# Side-chain changes in a minibinder against a DUF6894 protein

The target was a DUF6894 domain-containing protein from Methylobacterium.

Target sequence: MPRFFIDSNDDEFHLRDEEGQEFPDAMAARDAAMMMLPDMAREKIPDGDSRRFCVTVRDQSGTTLYTADLILKGEWKHVGSPSR

Starting binder sequence: SKEVEEIKKTLRKLEEQFERAVAKLKLAGFDKKKVQKHLYKLRLAISAIKVKLMIYGPNNPEIRKEAEKIIKKYEKMLKNLLERYADVLKMPN

Predicted complex (target, then binder):
Amino acid sequence: MPRFFIDSNDDEFHLRDEEGQEFPDAMAARDAAMMMLPDMAREKIPDGDSRRFCVTVRDQSGTTLYTADLILKGEWKHVGSPSR
Amino acid sequence: SKEVEEIKKTLRKLEEQFERAVAKLKLAGFDKKKVQKHLYKLRLAISAIKVKLMIYGPNNPEIRKEAEKIIKKYEKMLKNLLERYADVLKMPN
Repeated sequence: MPRFFIDSNDDEFHLRDEEGQEFPDAMAARDAAMMMLPDMAREKIPDGDSRRFCVTVRDQSGTTLYTADLILKGEWKHVGSPSR
Repeated sequence: SKEVEEIKKTLRKLEEQFERAVAKLKLAGFDKKKVQKHLYKLRLAISAIKVKLMIYGPNNPEIRKEAEKIIKKYEKMLKNLLERYADVLKMPN
């Protein structure tokens, strides 16, 4: 099976995947990368109104095959930030 | 079959990857960045096992049962580890 490398970034932390994992094809690697996004978001939401979670799939030659972003943009309407 | 045994080998490799990351996490102490790194590796291993379940589980009951058991075990372990390291993860960078 070919080997793929899944990097991740959540604005505070970047993981470069040096070990990689075997998948039958790039679509399977893409699915594994995509599954990381909800878990990354669960760790940070609801902290902050603006967040970006990013995953990248690389092949064994180092070529980027796929990237995905999950973006949170929240805002209060009609007033500035509420205070307690 | 030979194909089923190859799939089982890939599952065992992912289990080894998970267990190595657990061992390294326990060595990270109060280093927030090392803790984050190894927790991400745990999630990555679980994510890979879930994809194997999606691909091979429908036509291979043995693989489905094995992968489901591993996922349940490791998700519980990850939940407990996240609770254990919660204070470290809340530290300033």

All structures and binding effects described here were predicted by computation, not measured.

## Leu14 to Tyr

The starting design served as the reference, the best design so far. In its first helix, Leu14, which rested against target Gln21, was changed to Tyr. Computed binding went down sharply. The tyrosine only grazed target Glu22 and Phe23, while binder Val51, Lys52 and Ile55 lost contacts along target Glu22 to Pro24. The larger ring probably disturbed the seating of the neighbouring second helix.

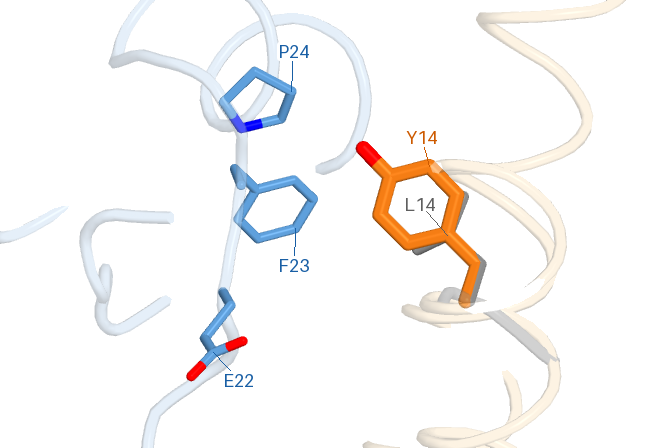
Leu14 to Tyr near target Glu22, Phe23 and Pro24, with the old binder laid onto the new pose (old side chain gray, new orange, target blue). These views use one predicted model apiece and draw its polar contacts as dashes; the text goes by what most predictions agree on, which may be fewer bonds.

## Ala45 to Val

Binder Ala45, in the second helix, had no stable target contact and was changed to Val. The modelled interface improved, and this variant became the reference. Valine made no stable contact either, although binder Gln17 gained a hydrogen bond to the backbone of target Gly20. The benefit was presumably indirect, perhaps through the packing of the binder's own helices.

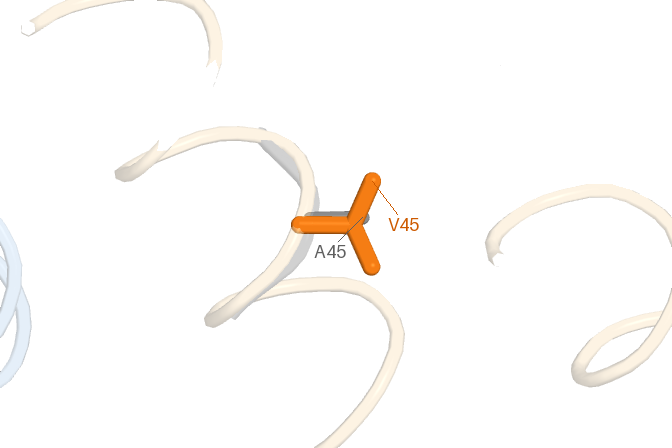
Ala45 to Val, with no target residue close enough to be drawn.

## Lys13 to Arg, Leu14 to Lys and Ala48 to Glu

Binder Lys13, salt-bridged to target Glu22, became Arg; Leu14, against target Gln21, became Lys; and Ala48, against target Gln21 and Phe23, became Glu. The variant was expected to be a much weaker binder. It could not be placed reliably on the target. Putting charges at two nonpolar packing positions was a plausible cause, but the individual effects could not be separated.

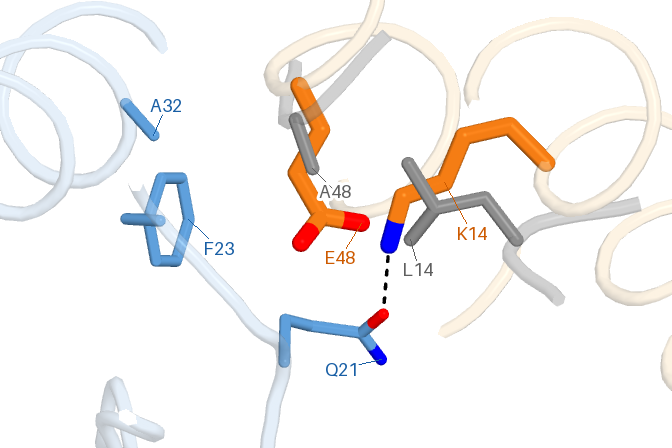
Ala48 to Glu and Leu14 to Lys, with target Gln21, Phe23 and Ala32.

## Leu44 to Ile, Val51 to His and Met77 to Lys

Binder Leu44, which touched target Ile6, Asp17, Gln21 and Met36, became Ile. Val51, nestled among target Phe23, Ala28, Asp31, Ala32 and Met35, became His, and Met77, a third-helix residue without a stable target contact, became Lys. Computed binding fell steeply. No dependable bound arrangement emerged. The larger, polar histidine may have suited its mostly nonpolar pocket poorly, though it was not tested alone.

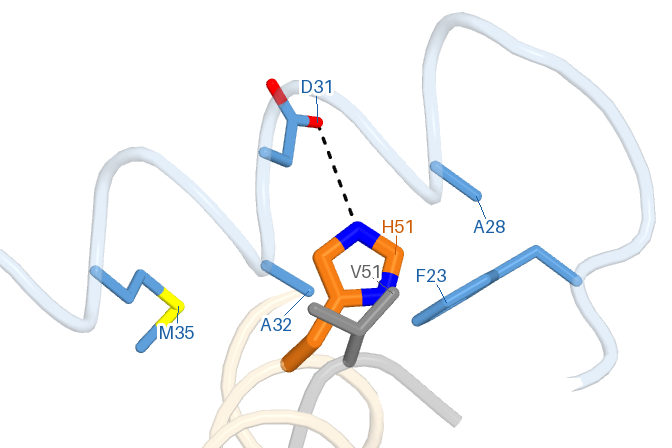
Val51 to His among target Phe23, Ala28, Asp31, Ala32 and Met35.

## Lys33 to Arg

In the binder's second helix, Lys33 brushed target Phe13 and was changed to Arg. Computed binding was essentially unchanged, and the reference kept its lysine. Arginine made the same glancing contact, so exchanging one long, positive side chain for another apparently mattered little here.

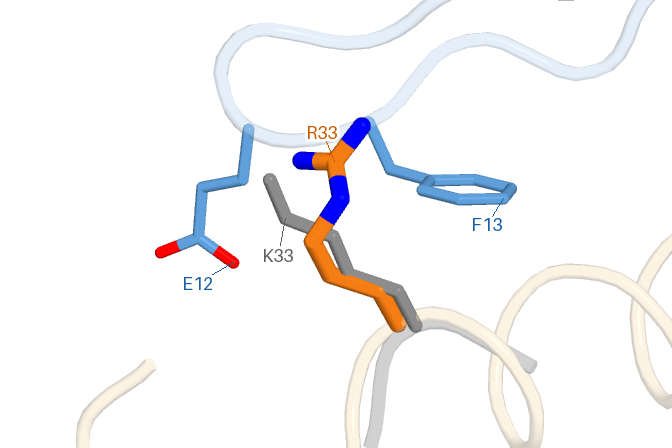
Lys33 to Arg beside target Glu12 and Phe13.

## Lys13 to Val, Tyr40 to Phe and Lys50 to Thr

Binder Lys13, paired with target Glu22, became Val, and Lys50, against target Met35, became Thr. Tyr40, which hydrogen-bonded to target Asp10 and touched Phe13, Leu15 and Met40, became Phe. The modelled interface was about as good as before, and the reference stood.

Val13 had no lasting target contact, Thr50 still touched target Met35, and Phe40, lacking the hydrogen-bonding hydroxyl, lay against target Ser8, Leu15 and Met36. Gains elsewhere, including a hydrogen bond from binder Ser47 to the backbone of target Ala32, may have offset the losses.

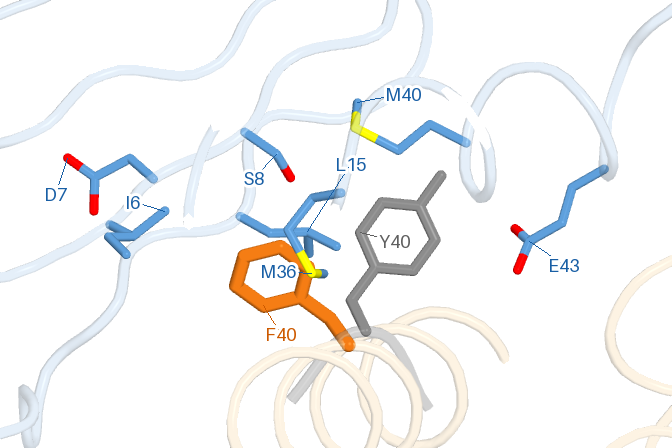
Tyr40 to Phe, with target residues including Ser8, Leu15, Met36 and Met40.

## Glu6 to Arg

Glu6, early in the binder's first helix and without a stable target contact, was changed to Arg. The modelled interface deteriorated severely. Arginine scarcely reached target Met1, and binder Thr10, Lys13 and Gln17 lost their respective contacts with target Met1, Glu22 and Gly20. Reversing the charge may have shifted this helix, but the contacts did not reveal why.

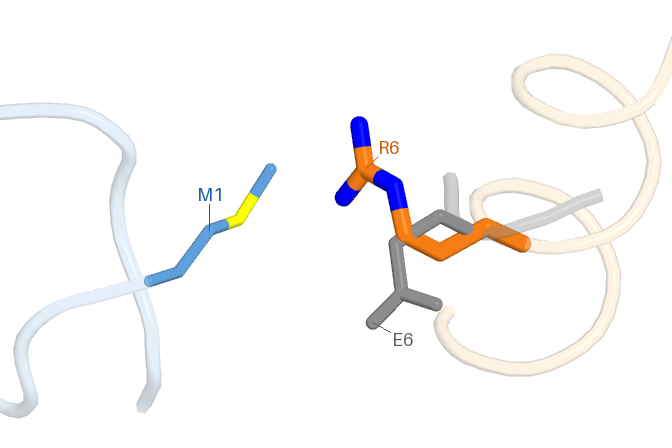
Glu6 to Arg near target Met1.

## Gln17 to Arg

Binder Gln17, which touched target Glu19 and hydrogen-bonded to the Gly20 backbone, was changed to Arg. Computed binding went far down. Arginine kept both contacts and added a salt bridge to target Glu19, but it also approached the positive target Arg3. Binder Thr10, Lys13 and Leu14 lost contacts, suggesting that repulsion and extra bulk cost more than the new bridge supplied.

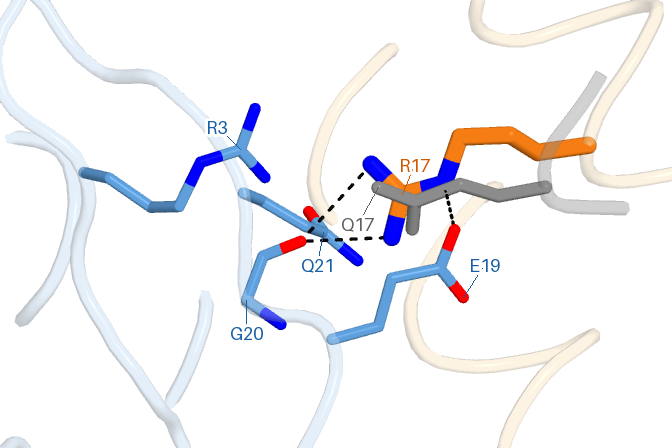
Gln17 to Arg, with target Arg3, Glu19, Gly20 and Gln21.

## Tyr56 to Val

Tyr56, late in the binder's second helix, lightly touched target Met1 and Pro24 and was changed to Val. A much weaker binder was expected. Valine made no stable target contact, binder Leu14 left target Gln21, and binder Gln17 and Tyr40 lost hydrogen bonds. The tyrosine's faint contacts hardly explained so large an effect; its ring may have supported the binder's own shape.

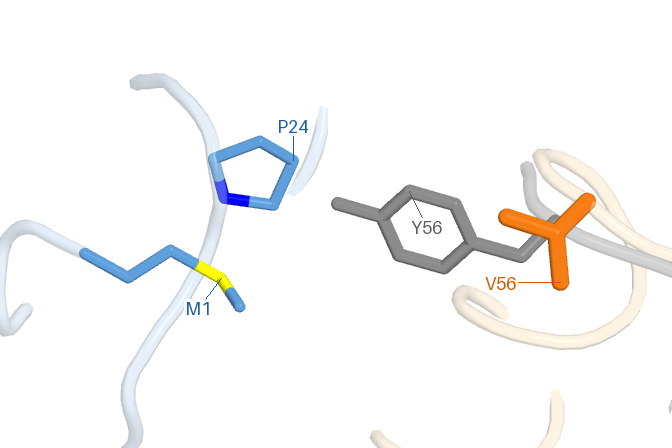
Tyr56 to Val near target Met1 and Pro24.

## Lys37 to Trp, Arg43 to Val and Val51 to Phe

Binder Lys37, against target Phe13, became Trp. Arg43, which touched target Met36 and formed salt bridges with Asp39 and Glu43, became Val, and Val51, in the pocket by target Ala28 and Ala32, became Phe. Computed binding dropped heavily. The variant's position on the target was left uncertain. Loss of the charge pairing and crowding of the pocket were both plausible causes.

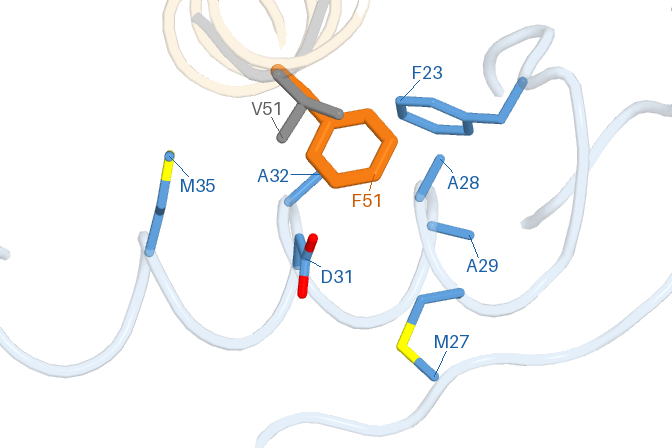
Val51 to Phe, laid onto the earlier design's pose, with target residues including Phe23, Ala28, Ala32 and Met35.

## Gln36 to Lys, Leu44 to Ile and Asn80 to Asp

Binder Gln36, against target Phe13, became Lys. Leu44, against target Ile6, Asp17, Gln21 and Met36, became Ile, and Asn80, in the third helix with no stable target contact, became Asp. Computed binding went up, and all three changes entered the reference.

Lys36 still touched target Phe13 and formed salt bridges with target Asp10 and Glu12, despite the nearby positive charge of target Lys44. Binder Lys32 also paired with target Glu12, while Ile44 kept the leucine's partners except Asp17. A better charge match to the acidic loop was a likely explanation, although no variant isolated it.

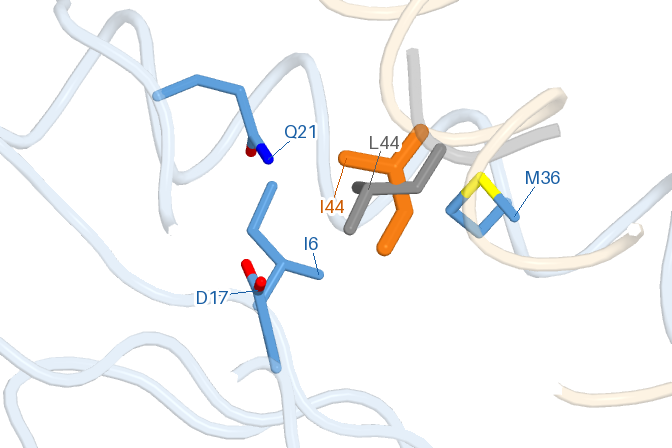
Leu44 to Ile among target Ile6, Asp17, Gln21 and Met36.

## Glu6 to Arg, Ile44 to Lys and Ser47 to Ile

Binder Glu6, still without a stable target partner, became Arg; Ile44, against target Ile6, Gln21 and Met36, became Lys; and Ser47, against target Ala32 and Met35, became Ile. The modelled interface deteriorated greatly.

The new lysine touched target Met36 and hydrogen-bonded to the Ile6 backbone, and Ile47 touched target Met35 and Met36. Arg6 found no partner, and first-helix contacts were lost. A charge in a largely nonpolar site was probably costly, but Glu6 to Arg had already been very damaging alone.

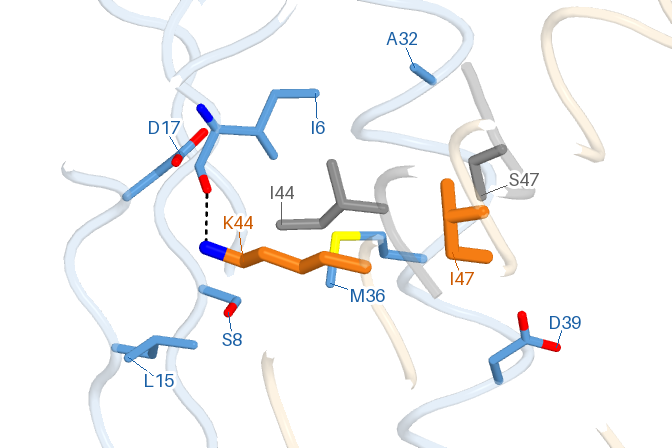
Ile44 to Lys and Ser47 to Ile, with target residues including Ile6, Ala32 and Met36.

## Ser47 to Ile

Binder Ser47, which lay against target Ala32 and Met35, was changed to Ile on its own. This variant was expected to be a weaker binder. Isoleucine kept both partners and added target Met36, yet binder Thr10, Leu14 and Gln17 lost contacts. Extra bulk against the target helix may have tilted the binder's first helix away.

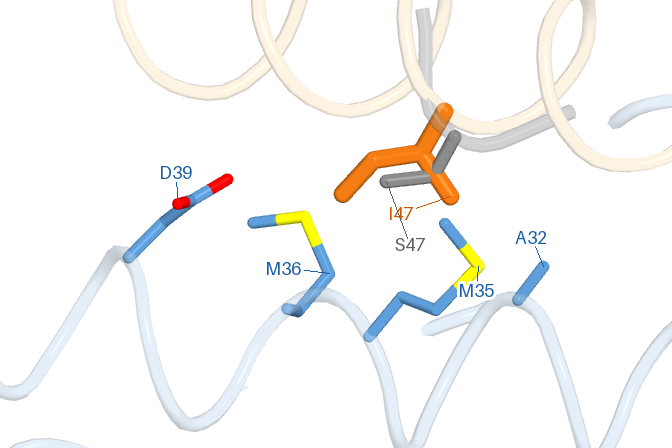
Ser47 to Ile beside target Ala32, Met35, Met36 and Asp39.

## Lys52 to Tyr

Lys52, in the binder's second helix, hydrogen-bonded to the backbone of target Glu22 and was changed to Tyr. The modelled interface improved, making this variant the reference. Tyrosine preserved that bond and also lay against target Met1, Phe23 and Pro24. A ring able to cover nonpolar surface while carrying a polar hydroxyl apparently outweighed losses elsewhere, including the contacts of binder Thr10 with target Met1 and binder Val51 with target Phe23.

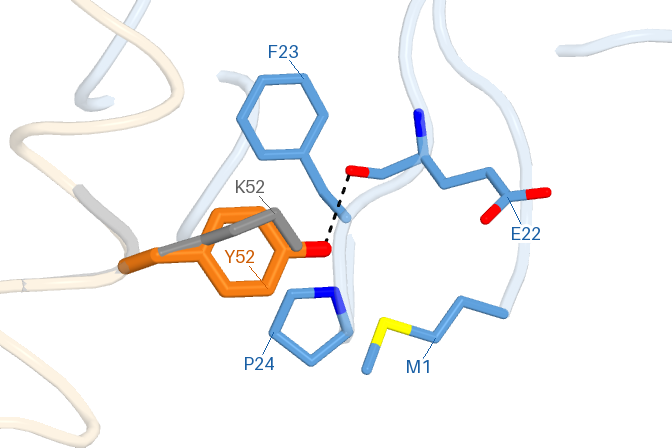
Lys52 to Tyr, with target Met1, Glu22, Phe23 and Pro24.

## Ile44 to Met

Binder Ile44, seated against target Ile6, Gln21 and Met36, was changed to Met. Computed binding went down. Methionine still touched target Ile6 and Met36, but met Gln21 through a backbone hydrogen bond instead of packing. Binder Lys33, Tyr52 and Asn93 lost contacts. The site seemed to prefer a branched aliphatic side chain to a longer, flexible one.

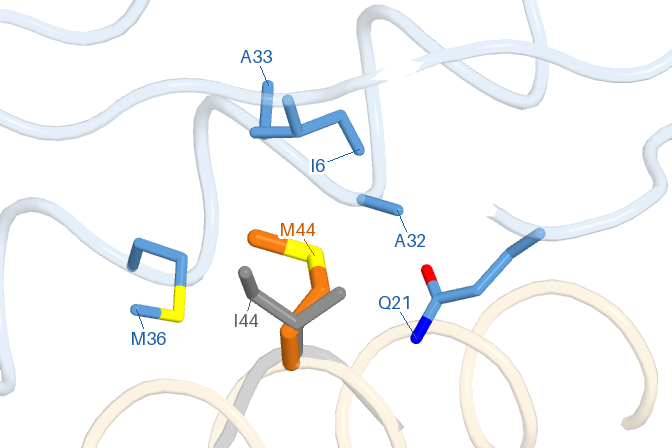
Ile44 to Met, with target residues including Ile6, Gln21 and Met36.

## Arg43 to Lys

Binder Arg43, which lay against target Met36 and Asp39 and formed salt bridges with Asp39 and Glu43, was changed to Lys. Computed binding held about level, so arginine stayed in the reference. Lysine kept the packing and the bridge to target Glu43, though not the one to Asp39. A long, positive side chain of either kind appeared sufficient.

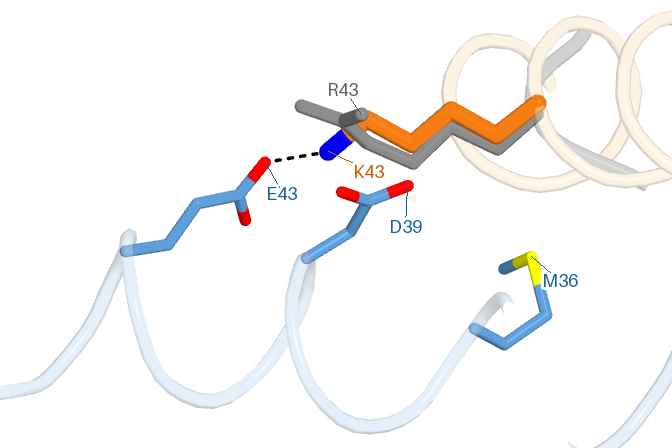
Arg43 to Lys beside target Met36, Asp39 and Glu43.

## Ala48 to Leu

Binder Ala48, which touched target Phe23, was changed to Leu. The modelled interface deteriorated sharply. Leucine lay against target Gln21 and Met36 instead, and binder Gln17, Lys32 and Lys33 lost contacts. There was probably too little room for a larger residue without moving the binder, a reading consistent with the earlier variant carrying Glu here.

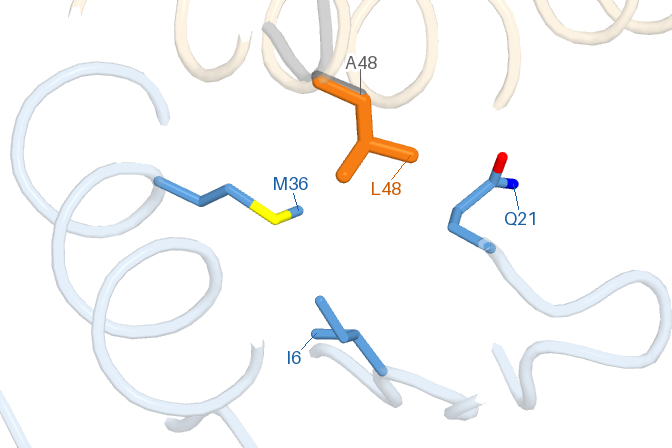
Ala48 to Leu, with the old binder laid onto the new pose near target Ile6, Gln21 and Met36.

## The resulting design

The best design carried Gln36 to Lys, Leu44 to Ile, Ala45 to Val, Lys52 to Tyr and Asn80 to Asp. It was expected to be a much stronger binder than the starting design, and its interface was predicted with confidence.

Final binder sequence: SKEVEEIKKTLRKLEEQFERAVAKLKLAGFDKKKVKKHLYKLRIVISAIKVYLMIYGPNNPEIRKEAEKIIKKYEKMLKDLLERYADVLKMPN

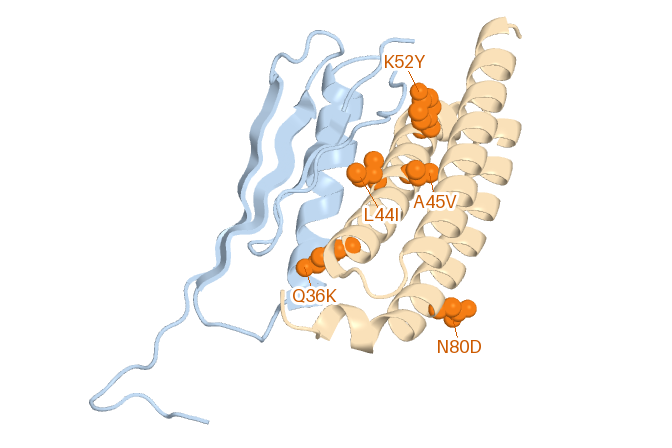
The whole final complex, with the target pale blue, the binder pale orange and the side chains that differ from the start as orange spheres.

## What the predictions favored

The binder's second helix carried most of the modelled interface. Against the target surface around Ile6, Phe23, Ala32, Met35 and Met36, the predictions favored a branched aliphatic residue at binder position 44 and small residues at 47 and 48. Val suited position 51, though larger replacements were tried only alongside other changes. Tyr at 52 combined packing with a hydrogen bond, and Val at 45 seemed to help indirectly.

Around this core, the favored design set positive side chains against target acids: binder Lys32 and Lys36 at the loop bearing Asp10 and Glu12, and Arg43, for which Lys could substitute, near target Glu43. An aromatic residue at binder position 40 covered target Leu15. On the first helix, Leu14 and Gln17 held the target stretch from Glu19 to Gln21.

The predictions argued against added bulk at binder positions 14, 47 and 48, Arg at 6 or 17, Met at 44, Val in place of Tyr56 and, less certainly, charges in the nonpolar core. New contacts at a changed residue were often not enough to raise computed binding, apparently because both helices had to stay well seated.